# Antibody Fv design against nuclear transport factor 2

Target, nuclear transport factor 2 from Glarea lozoyensis: MATHDYAELARQFTQAYYEFLNGDVYKLAGVYRDNSMLTFESDSFLGASSIVEHYNKQKVEGKVVVPATQDAQPSNDQGGVIVLVTGLIEIHTPDEVQSFKFSQVFQLLQDAQGFFVFNDVFKLVYG

Starting Fv: VH: QVQLVQSGGGVVQPGRSLKLSCLASGYTFDDYFMNWVKQRPGRGLEWIGRIDPDNGETHYNQDFKDRFTISRDKSKNTLYLQMNSLRPEDTAVYYCARTVSDSMSDWGQGTLVTVSS VL: DIQMTQSPSTLSASVGDRVTITCKASENIAIFLSWYQQKPGKAPKLLIYGIILLHTGVPSRFSGSGSGTDFTLTISSLQPDDFATYYCGQSFLNTVTFGQGTKVEVK

Co-folded model of the target and the binder:
């Protein structure tokens, strides 16, 4: 993979990912496999179904996950990409918007069947 | 070198059945999804479905699910397409293709099927 | 069902021209977009996968770009070998759908 390709791939991936996360969460099943793992604030979830169900349970009216920055680099010599995203979780009520900082790391791998998220680590950032 | 060699085509009457073959070589057959793709004369590409050769699991384009069955023989490195209740609109070239990285990177040479009275 | 719509259906061009072909998905397909080239009487040939990644042996004059639903194949300087029909294809959520094709022919 050329040096610039992994950065553009990561940008395209994160744009789609957060669109699904803020909308039809069950579309995220298309980016995970049975061996994918999410760690969400120290809790672990294994497999596409478990991960997507967890994200579905995290939906709250007025909540929007807003990615702000992202960086990427090769994670291996076989086309893997590690992606770091930082941003805000905004909770909109009629009176105000509350926001919380987050970070999220994806490890994208390529196998014989295609690209997928192998590891997903989500954490709120305090301070 | 990856090769997909197709066979089994021909001219058949409407309502009859035909089974196409695709012989794979040059890679580990069990490790990659295999696809069938239809192309009517002068028309575009139409995905029929695919199979995971390791466990036999399939996914189909709903337009074909009732009449077409994808199978494989792991010991012969061969992919099959069983076509039943053939209609004139099934006249086409049929390709087998191997999926690598979400895309069909290797294609067979195509097999012509003609459904005619 | 995800539909893929290509533009234009036919494109007349000369050797040396910059050629752009677009493909639109009816819904977000993430990064699962590929481009294929087909010449008459021959099987399709993979050009690009993952929106932007060149398949082995594909000349660097081919490039892909786009996001989620809107994708572009570009040939920076058309060569005689590039007169062909081009297809986009998506492979999201265990289904595959092709665009209807774009024929690039001699002006």
């Amino acid at each position: 993979m050329a040096t610039h390709d992994y950065a553009e791939l990561a940008r395209q991936f994160t744009q789609a990912y957060y669109e699904f996360l803020n909308g039809d969460v069950y579309k995220l099943a298309g980016v995970y496999r049975d061996n994918s793992m999410l760690t969400f604030e120290s809790d672990s979830f294994l497999g596409a179904s478990s991960i997507v169900e967890h994200y579905n349970k995290q939906k709250v009216e007025g909540k929007v996950v807003v990615p702000a920055t992202q960086d990427a680099q090769p994670s291996n010599d076989q086309g893997g990409v590690i992606v770091l995203v930082t941003g805000l979780i905004e909770i909109h009520t009629p009176d105000e918007v509350q926001s919380f900082k987050f970070s999220q790391v994806f490890q994208l791998l390529q196998d014989a069947q295609g690209f997928f998220v192998f590891n997903d680590v989500f954490k709120l950032v305090y301070g | 070198q990856v090769q997909l060699v197709q066979s089994g085509g021909g001219v058949v009457q409407p309502g009859r059945s035909l089974k196409l073959s695709c012989l794979a070589s040059g890679y580990t057959f069990d490790d990659y999804f295999m696809n069938w793709v239809k192309q009517r004369p002068g028309r575009g590409l139409e995905w029929i479905g695919r199979i995971d050769p390791d466990n036999g699991e399939t996914h189909y384009n709903q337009d074909f699910k009732d009449r077409f069955t994808i199978s494989r023989d792991k010991s012969k490195n061969t992919l099959y397409l069983q076509m039943n209740s053939l209609r004139p609109e099934d006249t086409a070239v049929y390709y087998c293709a191997r999926t690598v990285s979400d895309s069909m990177s290797d294609w067979g040479q195509g097999t012509l099927v003609t459904v005619s009275s | 069902d995800i539909q893929m719509t290509q533009s234009p259906s036919t494109l007349s061009a000369s050797v040396g021209d910059r050629v752009t072909i677009t493909c639109k998905a009816s819904e977000n397909i993430a990064i699962f977009l590929s481009w294929y080239q087909q010449k008459p009487g021959k099987a399709p040939k993979l050009l690009i996968y993952g929106i932007i990644l060149l398949h082995t042996g594909v000349p660097s004059r081919f490039s892909g770009s786009g996001s989620g639903t809107d994708f572009t194949l570009t040939i920076s300087s058309l060569q005689p070998d590039d007169f062909a029909t081009y297809y986009c294809g998506q492979s999201f959520l265990n289904t595959v759908t092709f665009g209807q094709g774009t024929k690039v022919e001699v002006k």

The site comprised a helical face of the target (Asp5 to Phe20, plus Lys27, Gly30 and Val31), its terminal Met1, and the strand and turn from Gln110 to Phe115. Each antibody chain is numbered sequentially. All structures and binding outcomes were computed, not measured.

## Round 1

Heavy-chain S101D replaced a serine hydrogen-bonded to target Gln110, and light-chain L93R replaced a leucine that grazed target Lys27 and Gly30. Our model suggested that the pair severely hindered recognition. No reliable pose emerged, so neither new charge could be blamed individually.

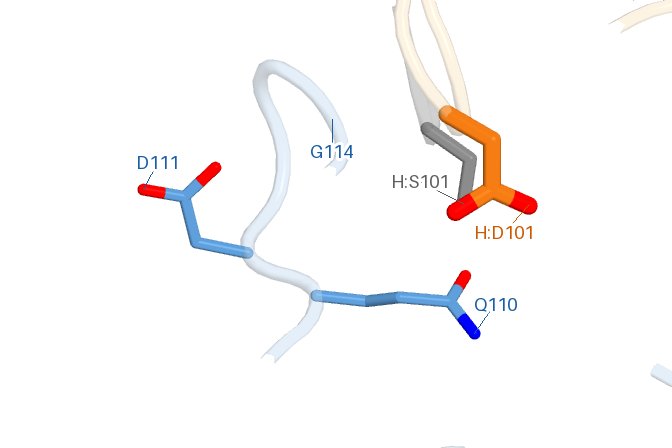
Heavy-chain S101D near target Gln110, Asp111 and Gly114, with the old side chain gray, the new one orange and target residues blue. Here and below, any dashes link polar atoms that lie close in one sampled model; only those that persist from model to model count as bonds in the text.

## Round 2

Heavy-chain F33S came with light-chain I31S/Y49S/I52Y. Heavy-chain Phe33 had touched target Gln113. Light-chain Ile31 had sat against target Leu9, Gln12, Phe13 and Phe115, Tyr49 against Phe115, and Ile52 against Asp5 and Glu8.

Following these substitutions, predicted binding was greatly impaired, and the Fv could not be placed with confidence. Three serines probably stripped away too much nonpolar surface.

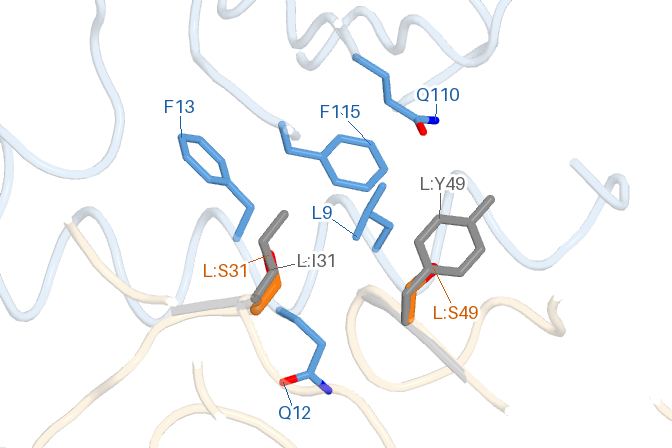
Light-chain I31S/Y49S, laid onto the earlier pose, near target Leu9, Phe13 and Phe115.

## Round 3

Heavy-chain S101I removed the hydroxyl facing target Gln110, while light-chain L53H replaced a leucine lying against target Met1, Asp5 and Phe115. With both in place, the modelled binder fell far short of the current lead, still the starting Fv. Its pose was uncertain, though each swap plausibly mismatched the local polarity.

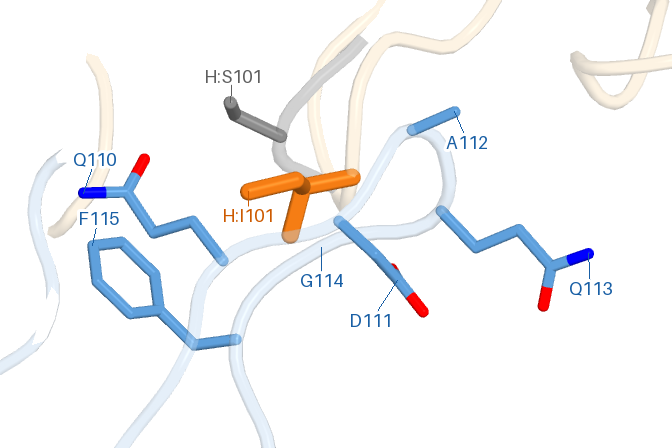
Heavy-chain S101I, laid onto the earlier pose, beside target Gln110 to Phe115.

## Round 4

Light-chain F32Y/S91N changed a phenylalanine resting on target Phe115 and a serine with no stable target contact. The pair was expected to raise affinity, and became the current lead.

Light-chain Tyr32 hydrogen-bonded to the target Phe115 backbone, while heavy-chain Asp102 lost its own bond there. Light-chain Asn91 also lacked a lasting contact. The new hydroxyl was a plausible cause, but was not tested alone.

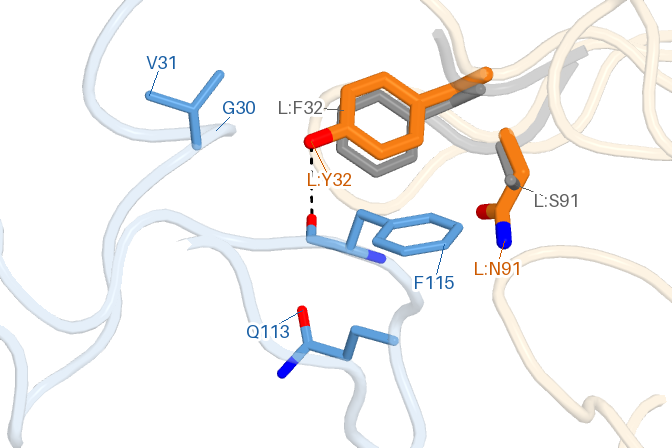
Light-chain F32Y/S91N with target Gly30, Val31, Gln113 and Phe115.

## Round 5

Heavy-chain T99S altered a residue that brushed target Ala112, and light-chain L53F enlarged the leucine against target Met1, Asp5 and Phe115. Our model suggested that the pair hindered recognition.

Heavy-chain Ser99 still brushed Ala112, whereas light-chain Phe53 kept Met1 and Asp5 but traded Phe115 for Leu9. A rigid ring may have fitted this spot less well than leucine.

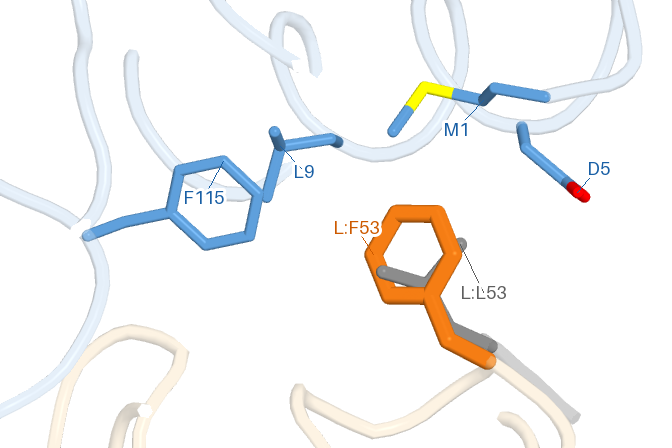
Light-chain L53F among target Met1, Asp5, Leu9 and Phe115.

## Round 6

Light-chain N28M replaced an asparagine that hydrogen-bonded to target Glu19 and touched Phe20. Following this substitution, the complex showed improved predicted binding, and the variant became the current lead.

The methionine gave up the hydrogen bond but lay along target Ala16, Glu19 and Phe20, suggesting that nonpolar contact compensated. Elsewhere, heavy-chain Asp102 regained its bond to the target Phe115 backbone and added a backbone bond to Gln113.

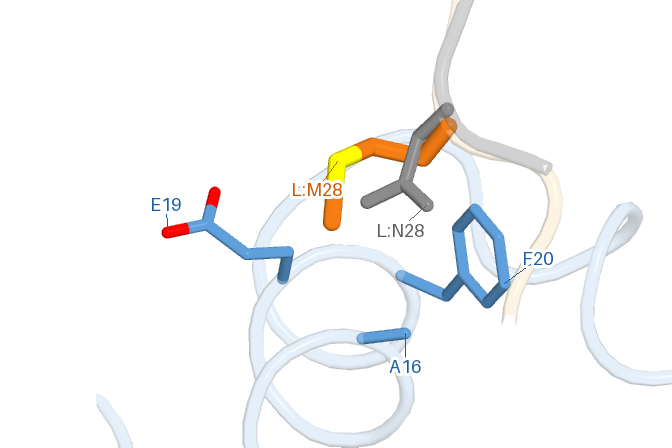
Light-chain N28M beside target Ala16, Glu19 and Phe20.

## Round 7

Heavy-chain D31M/D102Q removed two acids. Asp31 had skimmed target Ala112 and Gln113, while Asp102 had touched Gly114 and bonded to the Gln113 and Phe115 backbones. With these in place, the binder was predicted to underperform the current lead.

Heavy-chain Met31 stayed peripheral, and Gln102 kept the Gln113 bond but lost the one to Phe115. Round 4 had improved despite losing that bond, so the lost charges may have mattered more.

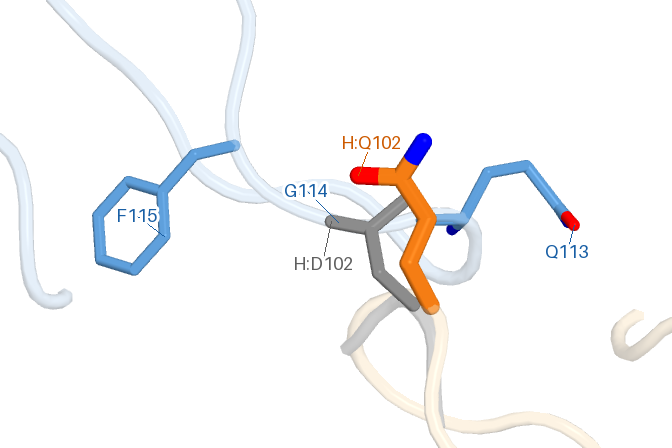
Heavy-chain D102Q beside target Gln113, Gly114 and Phe115.

## Round 8

Heavy-chain S101K, at a serine now backbone-bonded to target Ala112, accompanied light-chain I31V/Y49E/I52T. Light-chain Ile31 had contacted target Leu9, Gln12, Phe13 and Phe115, Tyr49 had grazed Gln110 and Phe115, and Ile52 had met Asp5, Glu8 and Leu9.

The set was expected to lower affinity sharply and gave no dependable pose. Shrinking both isoleucines may have loosened the fit against the helix.

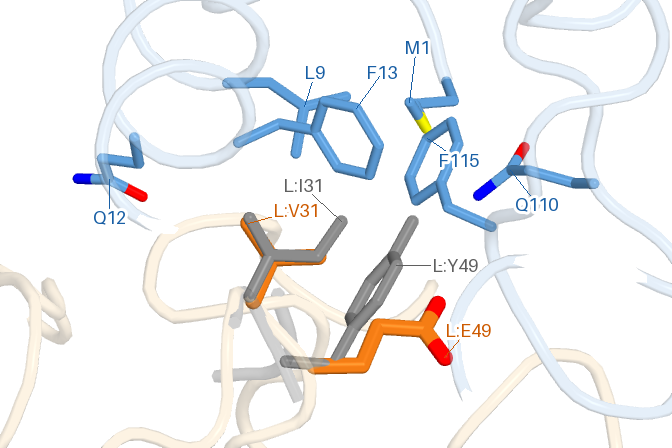
Light-chain I31V/Y49E near target Leu9, Phe13, Gln110 and Phe115.

## Round 9

Heavy-chain S101M lengthened the residue backbone-bonded to target Ala112, and light-chain L93T shortened one resting on target Lys27. Our model suggested that the pair strongly hindered recognition.

Heavy-chain Met101 leaned on Gln110 without the Ala112 bond, light-chain Thr93 made no steady contact, and heavy-chain Asp102 lost its Phe115 bond. Extra bulk at heavy-chain 101 may have disturbed the loop's fit against the target turn.

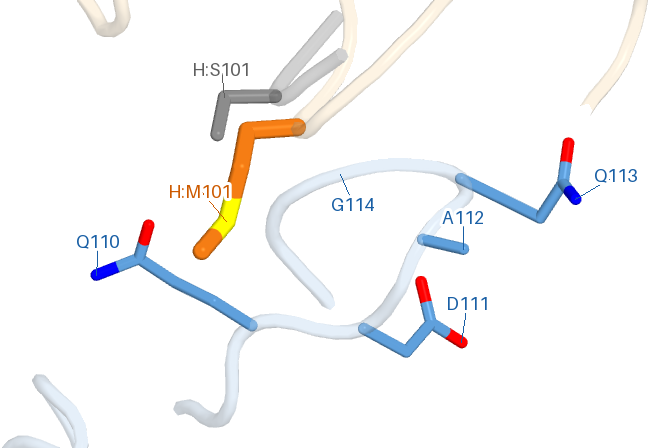
Heavy-chain S101M beside target Gln110 to Gly114.

## Round 10

Heavy-chain Y32L and light-chain Y49N replaced tyrosines, the first against target Ala112 and the second just reaching Gln110 and Phe115. Following these substitutions, predicted binding was impaired.

Heavy-chain Leu32 retained Ala112, but light-chain Asn49 lost contact, and heavy-chain Asp102 lost its bonds to Gln113 and Phe115. One or both rings may have braced the CDR-H3 loop.

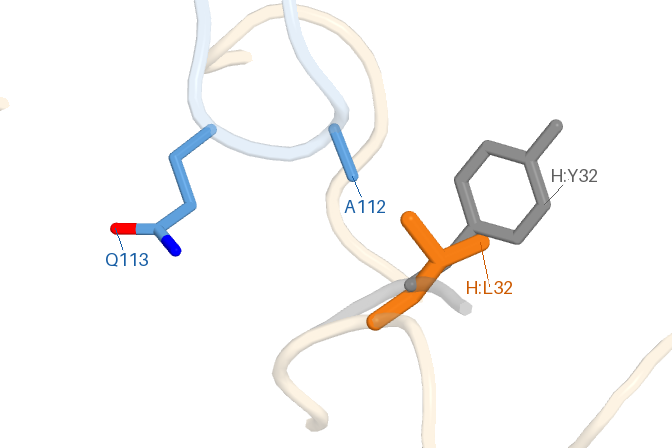
Heavy-chain Y32L near target Ala112 and Gln113.

## Round 11

Heavy-chain Y32N/F33W altered the rings against target Ala112 and Gln113. Light-chain Y32I/L53Y replaced the tyrosine bonded to the target Phe115 backbone and the leucine against Met1, Asp5 and Phe115.

With these in place, the binder was predicted to trail the current lead badly. No trustworthy pose showed why, although isoleucine could not have supplied tyrosine's hydrogen bond.

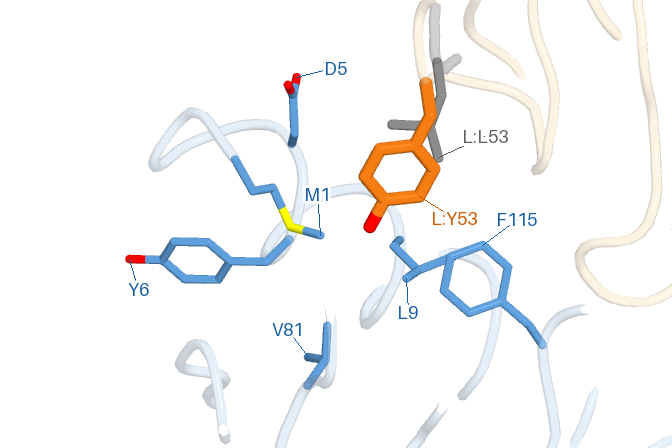
Light-chain L53Y near target Met1, Asp5, Leu9 and Phe115.

## Round 12

Heavy-chain T99A trimmed a residue at the fringe of target Ala112 and Gln113, while light-chain F92I removed a ring lying against target Phe20, Lys27 and Gly30. The pair was expected to lower affinity greatly. The pose was unresolved, but losing that broad aromatic contact seemed the likelier cause.

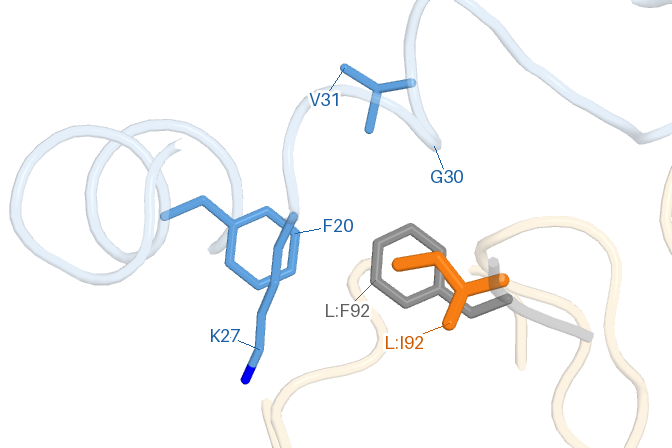
Light-chain F92I near target Phe20, Lys27, Gly30 and Val31.

## Round 13

Heavy-chain F29S/T99S/D102E came with the light-chain reversion M28N. Heavy-chain Phe29 had made no stable target contact, Thr99 had grazed target Ala112 and Gln113, and Asp102 had engaged Gln113 to Phe115. Light-chain Met28 had covered target Ala16, Glu19 and Phe20.

Our model suggested that the set enhanced recognition, making it the current lead.

Heavy-chain Ser29 and Ser99 made little or no contact, but Glu102 and Ser101 formed backbone bonds to target Ala112 and Asp111, respectively. Heavy-chain Phe33 took over the Ala112 contact from its neighbor Tyr32. Light-chain Asn28 again bonded to Glu19 and Ala30 gained Phe20, while light-chain Tyr32 lost its packing against Phe115. The shifted CDR-H3 pairing may have helped, though no single substitution could be credited.

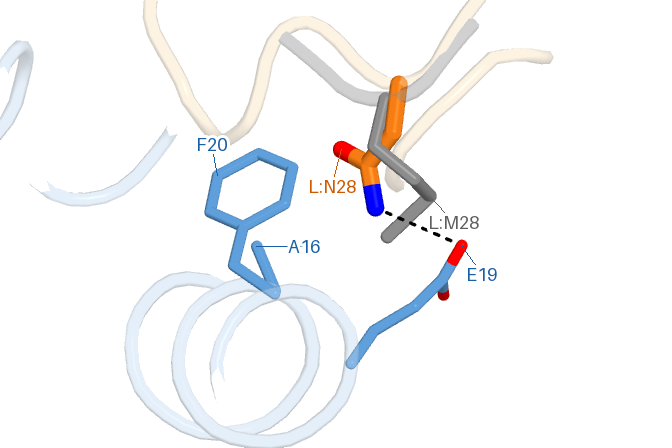
Light-chain M28N beside target Ala16, Glu19 and Phe20.

## Round 14

Light-chain N28R replaced the asparagine bonded to target Glu19 and touching Phe20. Following this substitution, the complex showed impaired predicted binding. The arginine formed a salt bridge with Glu19 and still touched Phe20, so the contacts did not explain the decline. Desolvating and ordering a long charged side chain may have cost more than it returned.

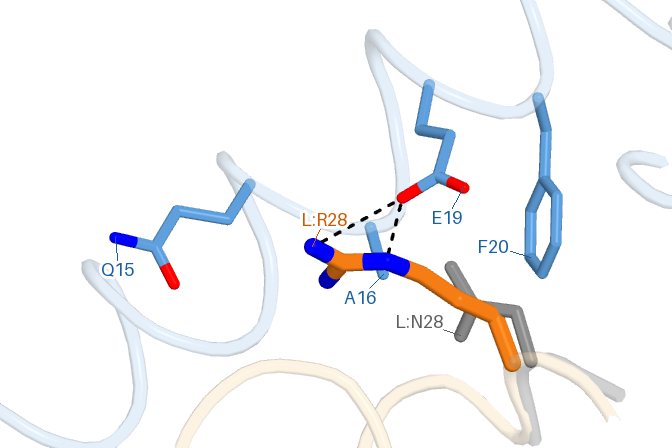
Light-chain N28R near target Gln15, Ala16, Glu19 and Phe20.

## Final design

The best design came from round 13 and carried heavy-chain F29S/T99S/D102E and light-chain F32Y/S91N. It had a confidently modelled interface and was predicted to bind far better than the starting Fv.

Final Fv: VH: QVQLVQSGGGVVQPGRSLKLSCLASGYTSDDYFMNWVKQRPGRGLEWIGRIDPDNGETHYNQDFKDRFTISRDKSKNTLYLQMNSLRPEDTAVYYCARSVSESMSDWGQGTLVTVSS VL: DIQMTQSPSTLSASVGDRVTITCKASENIAIYLSWYQQKPGKAPKLLIYGIILLHTGVPSRFSGSGSGTDFTLTISSLQPDDFATYYCGQNFLNTVTFGQGTKVEVK

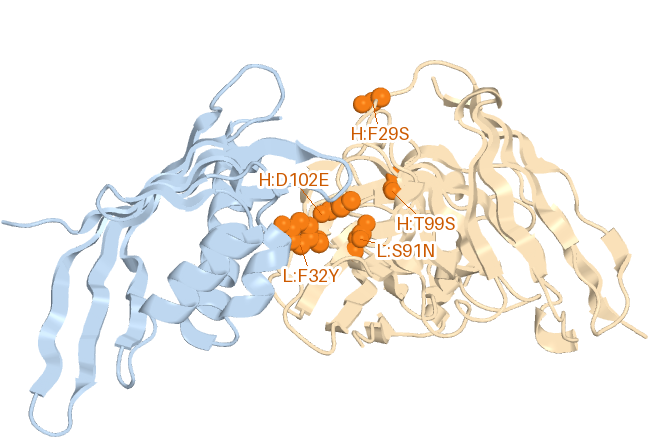
The final complex, with the target pale blue, the binder pale orange and side chains that differ from the start as orange spheres.

## What the target wants

On the target's first helix and Phe115, the predictions favored branched nonpolar residues: light-chain Ile31, Ile52 and Leu53. They also favored light-chain Phe92 against target Phe20 and Lys27, and light-chain Tyr32 bonding to the Phe115 backbone. Light-chain Glu27 formed a salt bridge with target Lys27 in both the starting and final models. Light-chain 28 suited a neutral side chain: in single substitutions, methionine beat asparagine and arginine lost to it.

At the target turn, the predictions favored a small serine at heavy-chain 101 and an acid at 102, with the loop pairing backbone to backbone. They disfavored larger residues at heavy-chain 101, rings at light-chain 53, smaller residues at light-chain 31 and 92, and loss of light-chain Tyr49. These warnings all came from combined substitutions, so each remained an inference.